Student: A tryptophan on a strand stands out in this site on a bacterial mRNA interferase.

The target sequence is: MKMKSDEPAEVRRGDILWINCDPSVGAEPRKTRTCLVVSNDLANRFGQAVTVIPTQRYSAERARRAYMVDLRGPRSDLPSARVANASMIMTYDRSRIAARAGRVSRETLRAVDSALALHLGIEAAREAG

The starting minibinder, 76 residues long, is: QSPDEVEVNFGERDGKLYAWMERRGRRFTREVTFDQFDEVEDLVDELAPNGLLPLDKAVAMMSEVVPELVEEFLAN

Predicted starting complex, target first:
């Protein structure tokens, strides 16, 4: 079944998507990764692009890194336990979205916010404030 | 650009998962399980971020994960 490019985007911050990472065109499978949407929902609704971070299989070693976010939580549509790599921020044209894979919780998104701020050198809001 | 370099990569298409090995413009692709996909992704991320490996390493690593792909790759 062919995906329609003009369907309303239900892409929301916190969605996990299969993203075609390979710029090449053709009938062969392209390099594809699961990615977590981190762009805001206004950009997601009205923009031509989506900003994401890739996910990888969870391991305790990966989860200890400050820029890695453990995505384990309430059941999601994810096939396995994942971490998100907040150091690998990418922006892709929406045409690269291949499929939906799941969602993460709001609590997980707060951890992602902290990891992104750390990576980008942005001062986090003080907890007492 | 070693003449014995092999591309090892992975992707999703139409709800199915794939891994492949490509050398000198010839690609050999196999539908894989989610566990195999994760293993290939891990190997590529850890050891070949540009997707390229020496032939002997690509064969050795992929034989443990997707042996049927390696058999087809080596037969051709």
């Amino acid at each position: 079944m062919k995906m329609k490019s003009d369907e309303p985007a239900e892409v929301r911050r916190g969605d996990i998507l299969w993203i075609n990472c390979d710029p090449s065109v053709g009938a062969e499978p392209r390099k594809t990764r699961t990615c977590l949407v981190v762009s805001n929902d206004l950009a997601n609704r009205f923009g031509q692009a989506v900003t994401v971070i890739p996910t990888q299989r969870y391991s305790a070693e990966r989860a200890r890194r400050a820029y890695m976010v453990d995505l384990r939580g309430p059941r999601s549509d994810l096939p396995s336990a994942r971490v998100a790599n907040a150091s690998m921020i990418m922006t892709y044209d929406r045409s690269r979205i291949a499929a939906r894979a799941g969602r993460v919780s709001r609590e997980t998104l707060r951890a992602v916010d902290s990891a992104l701020a750390l990576h980008l050198g942005i001062e986090a809001a003080r907890e007492a404030g | 650009q070693s003449p014995d370099e092999v591309e090892v990569n992975f992707g999703e298409r139409d709800g199915k998962l794939y891994a492949w090995m490509e050398r000198r413009g010839r690609r050999f692709t196999r539908e894989v399980t989610f566990d195999q996909f994760d293993e290939v992704e891990d190997l590529v991320d850890e050891l070949a971020p540009n997707g390229l490996l020496p032939l002997d390493k690509a064969v050795a690593m992929m034989s443990e994960v997707v042996p049927e792909l390696v058999e087809e790759f080596l037969a051709n």

How do they meet?

Tutor: The binder's strands lie against target Trp18 and the stretch from Ala27 to Arg33, while its first helix turns acidic side chains toward a patch of target arginines. All the complexes are computed models, and the binding outcomes are predictions, not measurements. Each trial alters the parent sequence, meaning the best design so far.

Student: Binder Glu12 rests against target Trp18 and Thr32, and its backbone hydrogen-bonds to Thr32. What does p.Glu12Ile do?

Tutor: The modelled interface is essentially unchanged, so glutamate stays. Isoleucine keeps those contacts and adds target Met3 and Ala98, while binder Asp38 loses a hydrogen bond to target Ser80. The charge at position 12 seems dispensable.

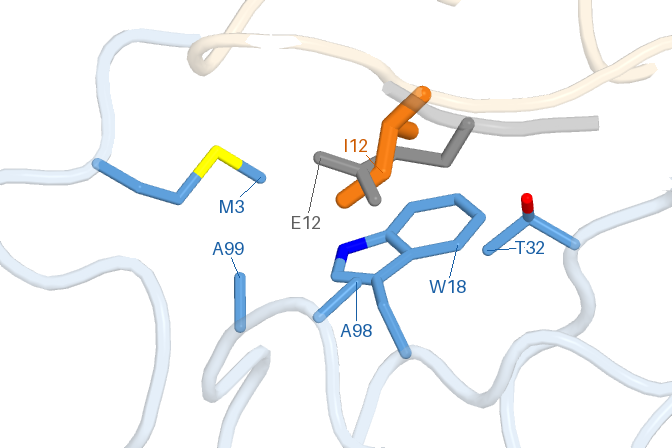
The p.Glu12Ile mutation, with the old side chain in gray, the new one in orange, and target residues including Trp18 and Thr32 in blue. Each close-up shows one of several predicted models, with close polar atoms joined by dashes; some don't hold up in repeat predictions, and the text doesn't count them.

Student: Binder Asn9 lies against target Lys31. How does p.Asn9Trp fare?

Tutor: It is strongly disfavored by the calculation. The binder cannot be placed reliably, so crowding by the large ring is only a guess.

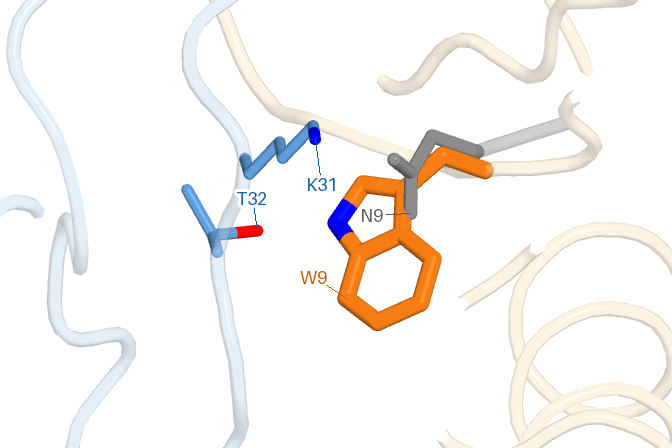
The p.Asn9Trp mutation beside target Lys31 and Thr32.

Student: Binder Gly11 just grazes target Arg30, Lys31 and Thr32. What about p.Gly11Asn?

Tutor: The modelled interface deteriorates sharply. No dependable arrangement emerges; perhaps the strand runs too close to the target to admit a side chain here.

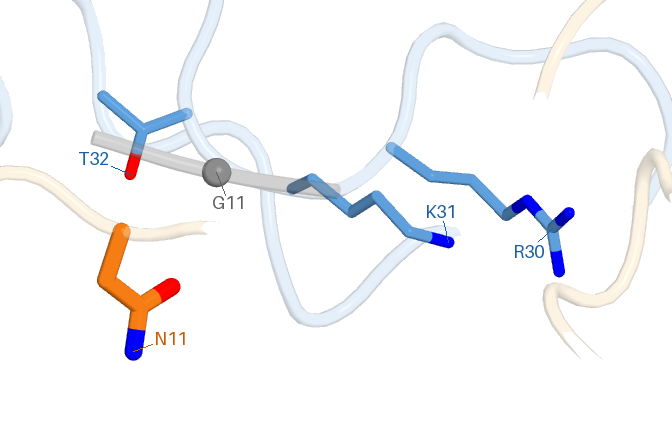
The p.Gly11Asn mutation near target Arg30, Lys31 and Thr32.

Student: Binder Asp45 forms a salt bridge with target Arg33 and a hydrogen bond with Gln56. What follows from p.Asp45Thr?

Tutor: The calculation disfavors it. Threonine only brushes Arg33, and losing both the charge pairing and the hydrogen bond probably explains the cost.

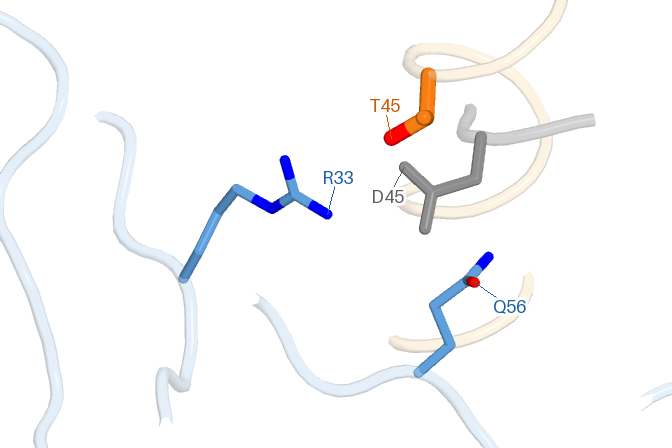
The p.Asp45Thr mutation with target Arg33 and Gln56.

Student: Binder Arg13 hydrogen-bonds to the backbone of target Ala27. And with p.Arg13Glu?

Tutor: There is a large deterioration in the modelled interface, and the binder's placement becomes uncertain. Glutamate cannot donate a hydrogen bond to a backbone carbonyl, and nearby target Glu28 may repel it.

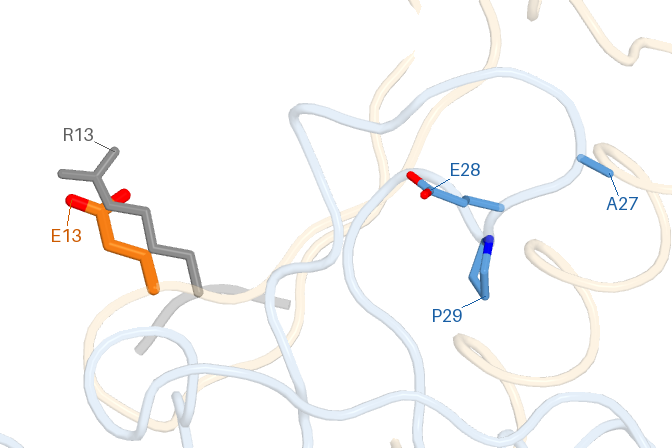
The p.Arg13Glu mutation by target Ala27, Glu28 and Pro29.

Student: Binder Arg27 makes a salt bridge with target Glu28 and a hydrogen bond to the backbone of Pro29. What does p.Arg27Asn give?

Tutor: A heavily disfavored design, with no trustworthy model of the complex. Asparagine is neutral and much shorter, so it presumably cannot hold that target loop as arginine does.

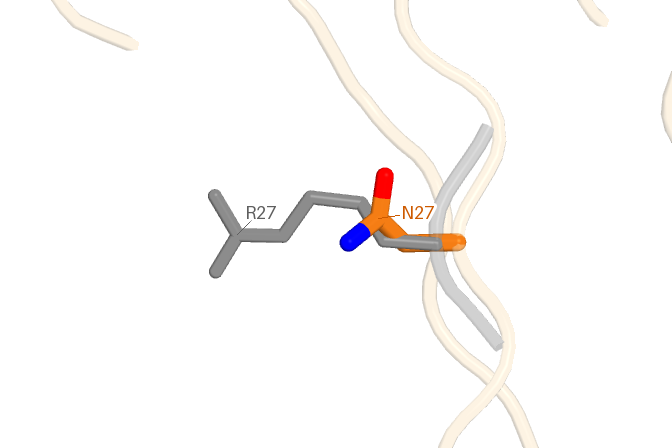
The p.Arg27Asn mutation, with the old binder overlaid on the new pose and no target residue near enough to draw.

Student: Binder Pro49, in a loop, has only glancing contact with target Lys31. How about p.Pro49Trp?

Tutor: The modelled interface deteriorates greatly, and the binder finds no reliable position. So faint a contact does not explain this, though proline's rigid ring may help shape the binder's own loop.

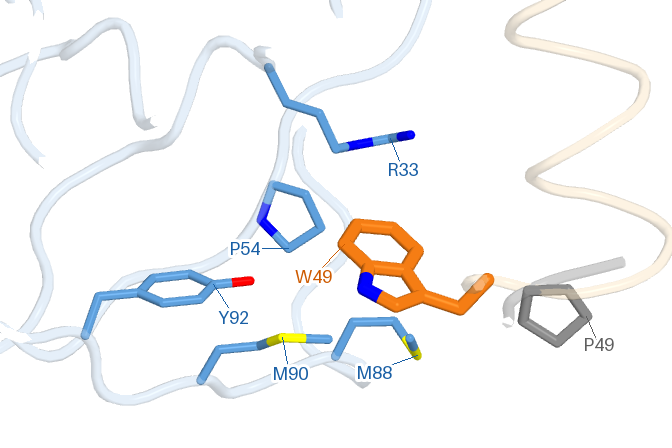
The p.Pro49Trp mutation, with the old binder overlaid on the new pose, near target Arg33, Pro54, Met88, Met90 and Tyr92.

Student: Binder Phe34, in the first helix, sits against target Pro79. What happens with p.Phe34Trp?

Tutor: The modelled interface improves greatly, and this becomes the parent sequence. Tryptophan keeps Pro79 and also reaches target Trp18 and Ser80, so its larger ring system seems to span the gap between loop and strand. That apparently outweighs the losses: binder Glu12 no longer nestles against target Thr32, and the hydrogen bonds from binder Asp38 and Asp45 to target Ser80 and Gln56, respectively, disappear.

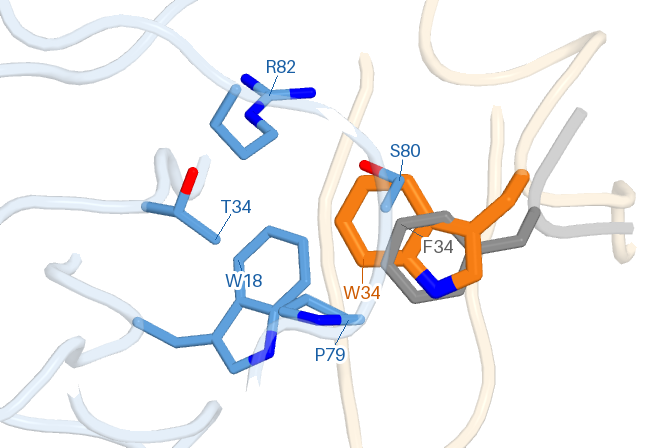
The p.Phe34Trp mutation among target Trp18, Pro79, Ser80 and Arg82.

Student: One helical turn along, binder Phe37 contacts target Trp18. What is the result of p.Phe37Met?

Tutor: The calculation strongly disfavors it. Methionine still meets Trp18, but binder Phe10 loses its backbone hydrogen bond with target Thr32, and binder Trp34 loses target Ser80, despite some gains along the helix. A flexible chain may brace the interface less well than a flat ring.

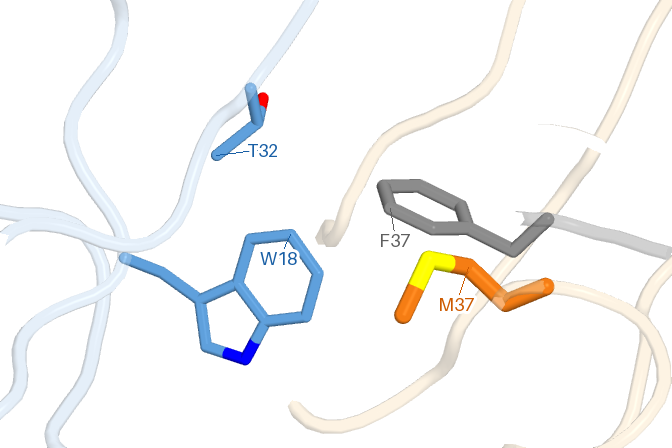
The p.Phe37Met mutation next to target Trp18 and Thr32.

Student: Binder Glu12 now touches target Trp18 and retains its backbone bond to Thr32. What of p.Glu12Phe?

Tutor: It is favored by the calculation and joins Trp34 in the parent sequence. Phenylalanine keeps the backbone bond and lies against target Trp18, Thr32 and Ala99, while binder Asp45 regains its bond to target Gln56. Isoleucine makes no difference in the starting design, so the ring's shape may matter more than hydrophobicity alone, although the backgrounds differ.

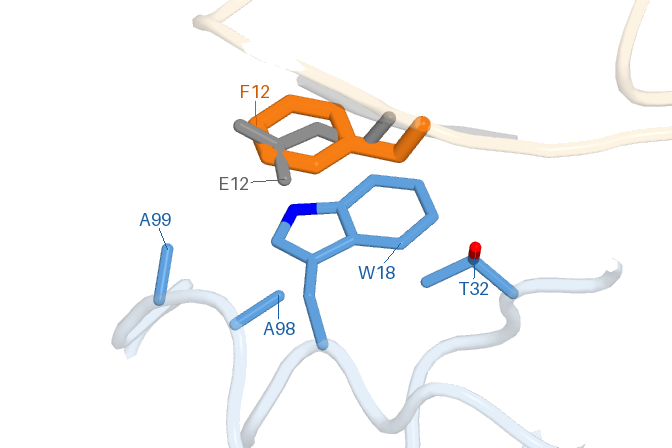
The p.Glu12Phe mutation with target Trp18, Thr32, Ala98 and Ala99.

Student: In this parent sequence, binder Arg13 bonds to the target's Ala27 backbone and leans on Pro29. Does p.Arg13Lys change anything?

Tutor: The calculation has no real preference, and arginine remains. Lysine reproduces both interactions. Taken with the glutamate result, this suggests that a long, positive hydrogen-bond donor is what counts.

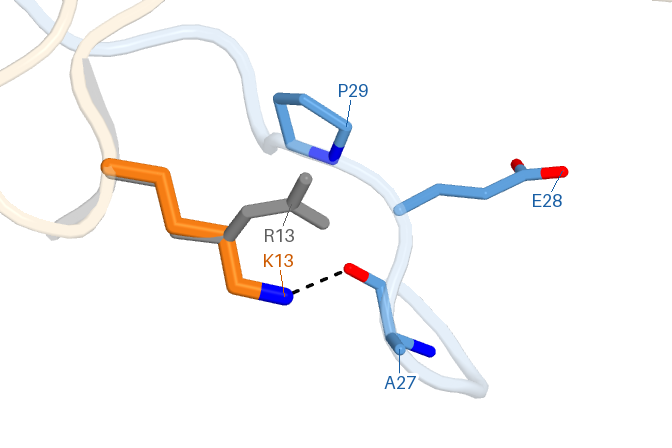
The p.Arg13Lys mutation alongside target Ala27, Glu28 and Pro29.

Student: Back at binder Phe37, against target Trp18, how does p.Phe37Trp turn out?

Tutor: The modelled interface deteriorates severely. Tryptophan keeps Trp18 and adds target Thr32, so the contacts do not account for it. The extra bulk may simply fit poorly.

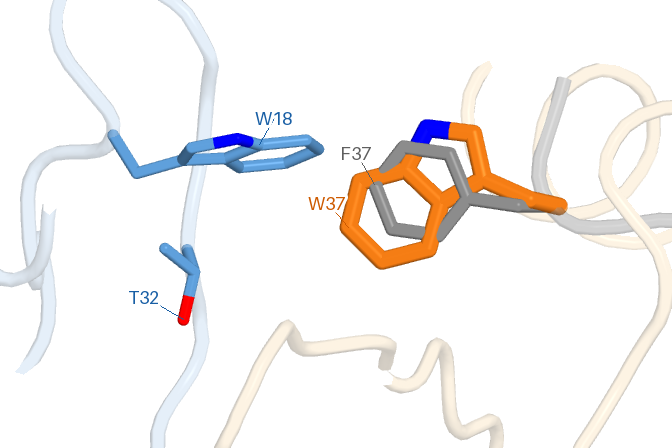
The p.Phe37Trp mutation near target Trp18 and Thr32.

Student: Binder Glu41 forms salt bridges from the helix to target Arg33 and Arg82. What does p.Glu41Arg bring?

Tutor: This mutation is strongly disfavored. It puts a positive charge close to target Arg33, Arg62 and Arg82, probably replacing attraction with repulsion. The strand contacts rearrange too: binder Phe10 switches its backbone bond from target Thr32 to Lys31, and binder Phe12 loses target Ala99.

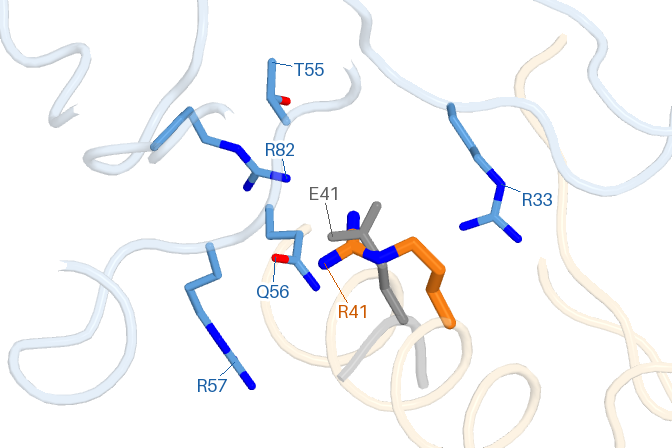
The p.Glu41Arg mutation amid target Arg33, Gln56, Arg57 and Arg82.

Student: Binder Trp20, on the second strand, covers target Pro29, Arg30 and Lys31. What about p.Trp20Ile?

Tutor: The modelled interface deteriorates by a wide margin, leaving the binding arrangement unresolved. A smaller, branched side chain likely cannot supply the broad face on which that loop rests.

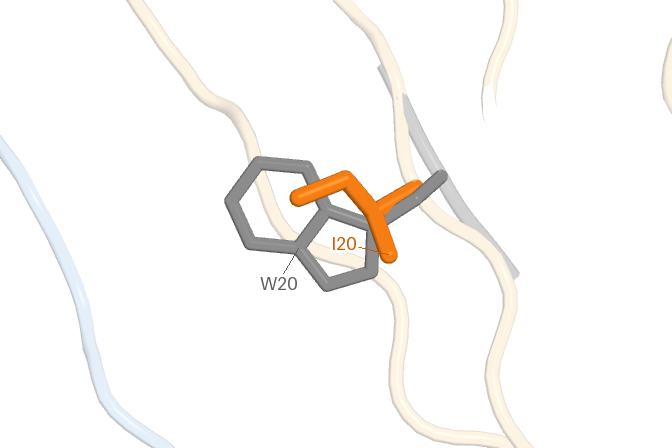
The p.Trp20Ile mutation, with the old binder superimposed on the new pose and no target residue within drawing range.

Student: Binder Gly11 currently skims target Arg30 and Thr32. What is predicted for p.Gly11Leu?

Tutor: The calculation disfavors it heavily. Leucine reaches target Asn20, but the binder shifts. Although new hydrogen bonds form, binder Phe10 loses its backbone-to-backbone pairing with target Thr32 and its contacts with Lys31 and Arg33. As with asparagine, a side chain here seems to obstruct the strand's close approach.

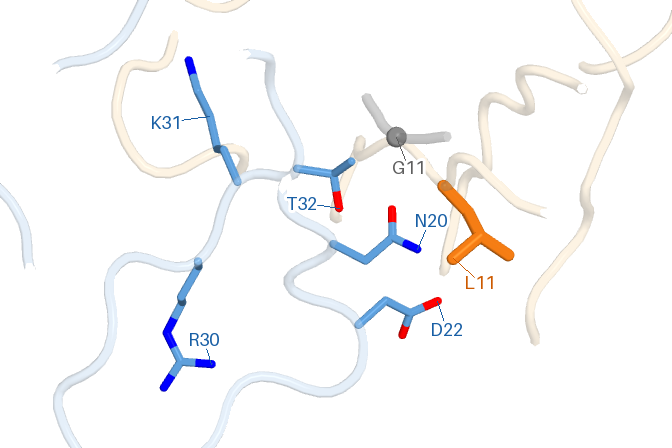
The p.Gly11Leu mutation with target Asn20, Arg30, Lys31 and Thr32.

Student: Binder Asp38, in the helix, touches target Arg57 and makes a salt bridge with Arg82. How does p.Asp38Gln do?

Tutor: The modelled interface improves, and the mutation is carried into the parent sequence. Glutamine keeps Arg57 and hydrogen-bonds to target Ser80 and Arg82. Binder Trp34 also gains contact with target Leu78 and Arg82, plus a hydrogen bond to Ser80. The longer, neutral amide may let both side chains settle better, repaying the lost salt bridge.

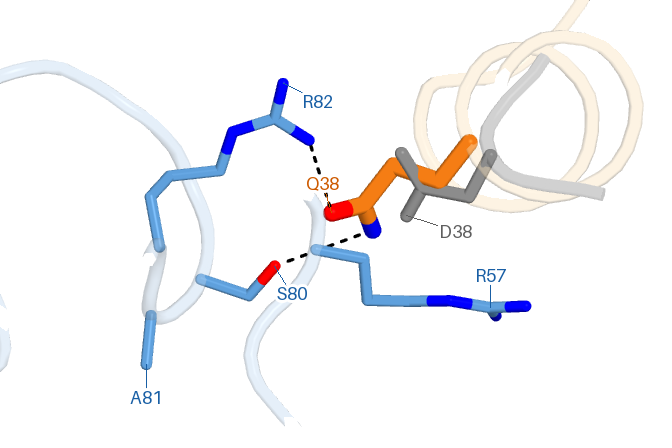
The p.Asp38Gln mutation beside target Arg57, Ser80, Ala81 and Arg82.

Student: With binder Trp20 still across target Pro29, Arg30 and Lys31, what comes of p.Trp20Tyr?

Tutor: The prediction is about level, so tryptophan is retained. Tyrosine contacts Arg30 and hydrogen-bonds to target Asp22 and the Lys31 backbone, while binder Phe12 loses its backbone bond to target Thr32. Set against isoleucine, this suggests that an aromatic ring matters, with polar bonds perhaps making up for reduced coverage.

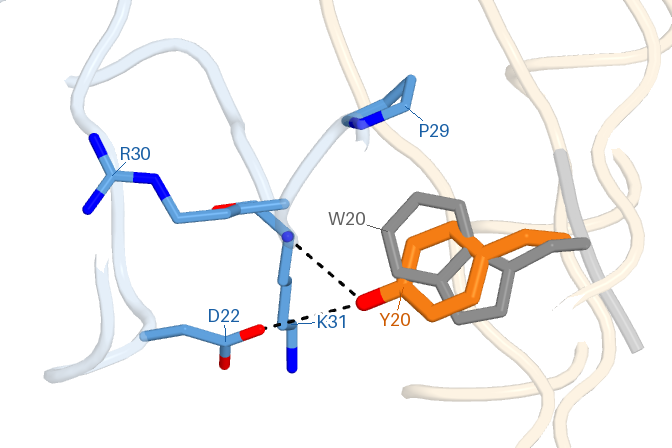
The p.Trp20Tyr mutation by target Asp22, Pro29, Arg30 and Lys31.

Student: And p.Phe37Ile, where the binder's phenylalanine meets target Trp18?

Tutor: It is disfavored by the calculation. Isoleucine hardly reaches Trp18. With methionine and tryptophan also falling short, phenylalanine appears to offer the best size and shape of those tried.

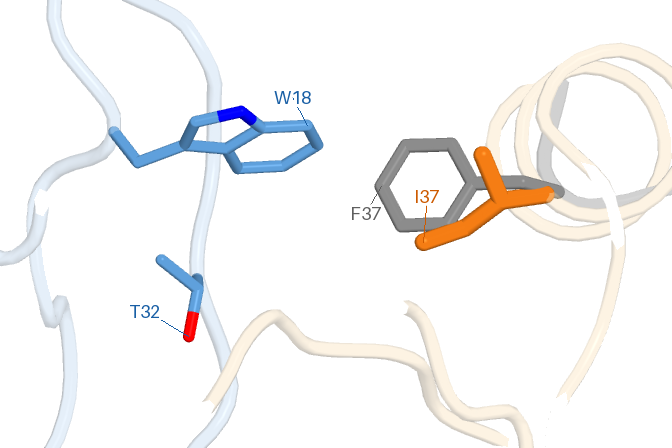
The p.Phe37Ile mutation with target Trp18 and Thr32.

Student: Which design is best overall?

Tutor: The one carrying p.Glu12Phe + p.Phe34Trp + p.Asp38Gln. The calculation favors it greatly over the start, and its interface is predicted with confidence.

Its sequence is: QSPDEVEVNFGFRDGKLYAWMERRGRRFTREVTWDQFQEVEDLVDELAPNGLLPLDKAVAMMSEVVPELVEEFLAN

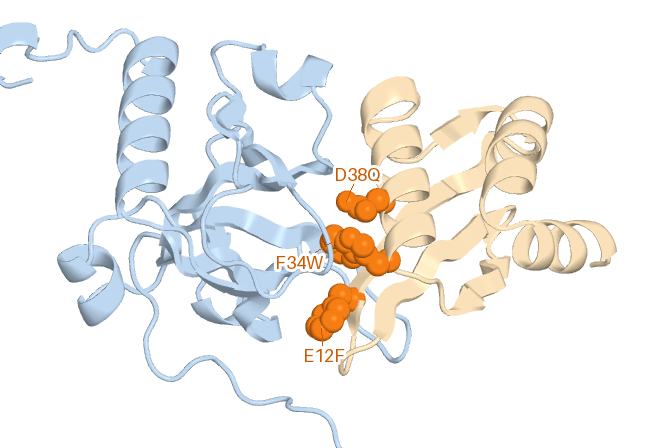
The whole final complex, with the target in pale blue, the binder in pale orange, and the side chains of p.Glu12Phe + p.Phe34Trp + p.Asp38Gln as orange spheres.

Student: So what does this target want from a binder?

Tutor: The predictions favor aromatic rings around target Trp18, each sized to its place: phenylalanine at binder positions 12 and 37, and tryptophan at 34, extending to the target loop around Pro79. Along the first strand, they favor keeping binder Asn9 and Gly11, which flank the backbone pairing of binder Phe10 with target Thr32.

For the target loop from Ala27 to Lys31, they favor a binder with arginine or lysine at 13, arginine at 27, and tryptophan or tyrosine at 20. Opposite the target's arginines, they favor acids at binder positions 41 and 45, but a hydrogen-bonding glutamine at 38. Binder Glu39 and Asp42 also form modelled salt bridges there, though no trial tests them.

The predictions argue against reversing the binder's charge at 13 or 41, adding a side chain at 11, trading 20, 27 or 45 for residues that cannot keep their contacts, replacing Phe37, or placing tryptophan at 9 or 49.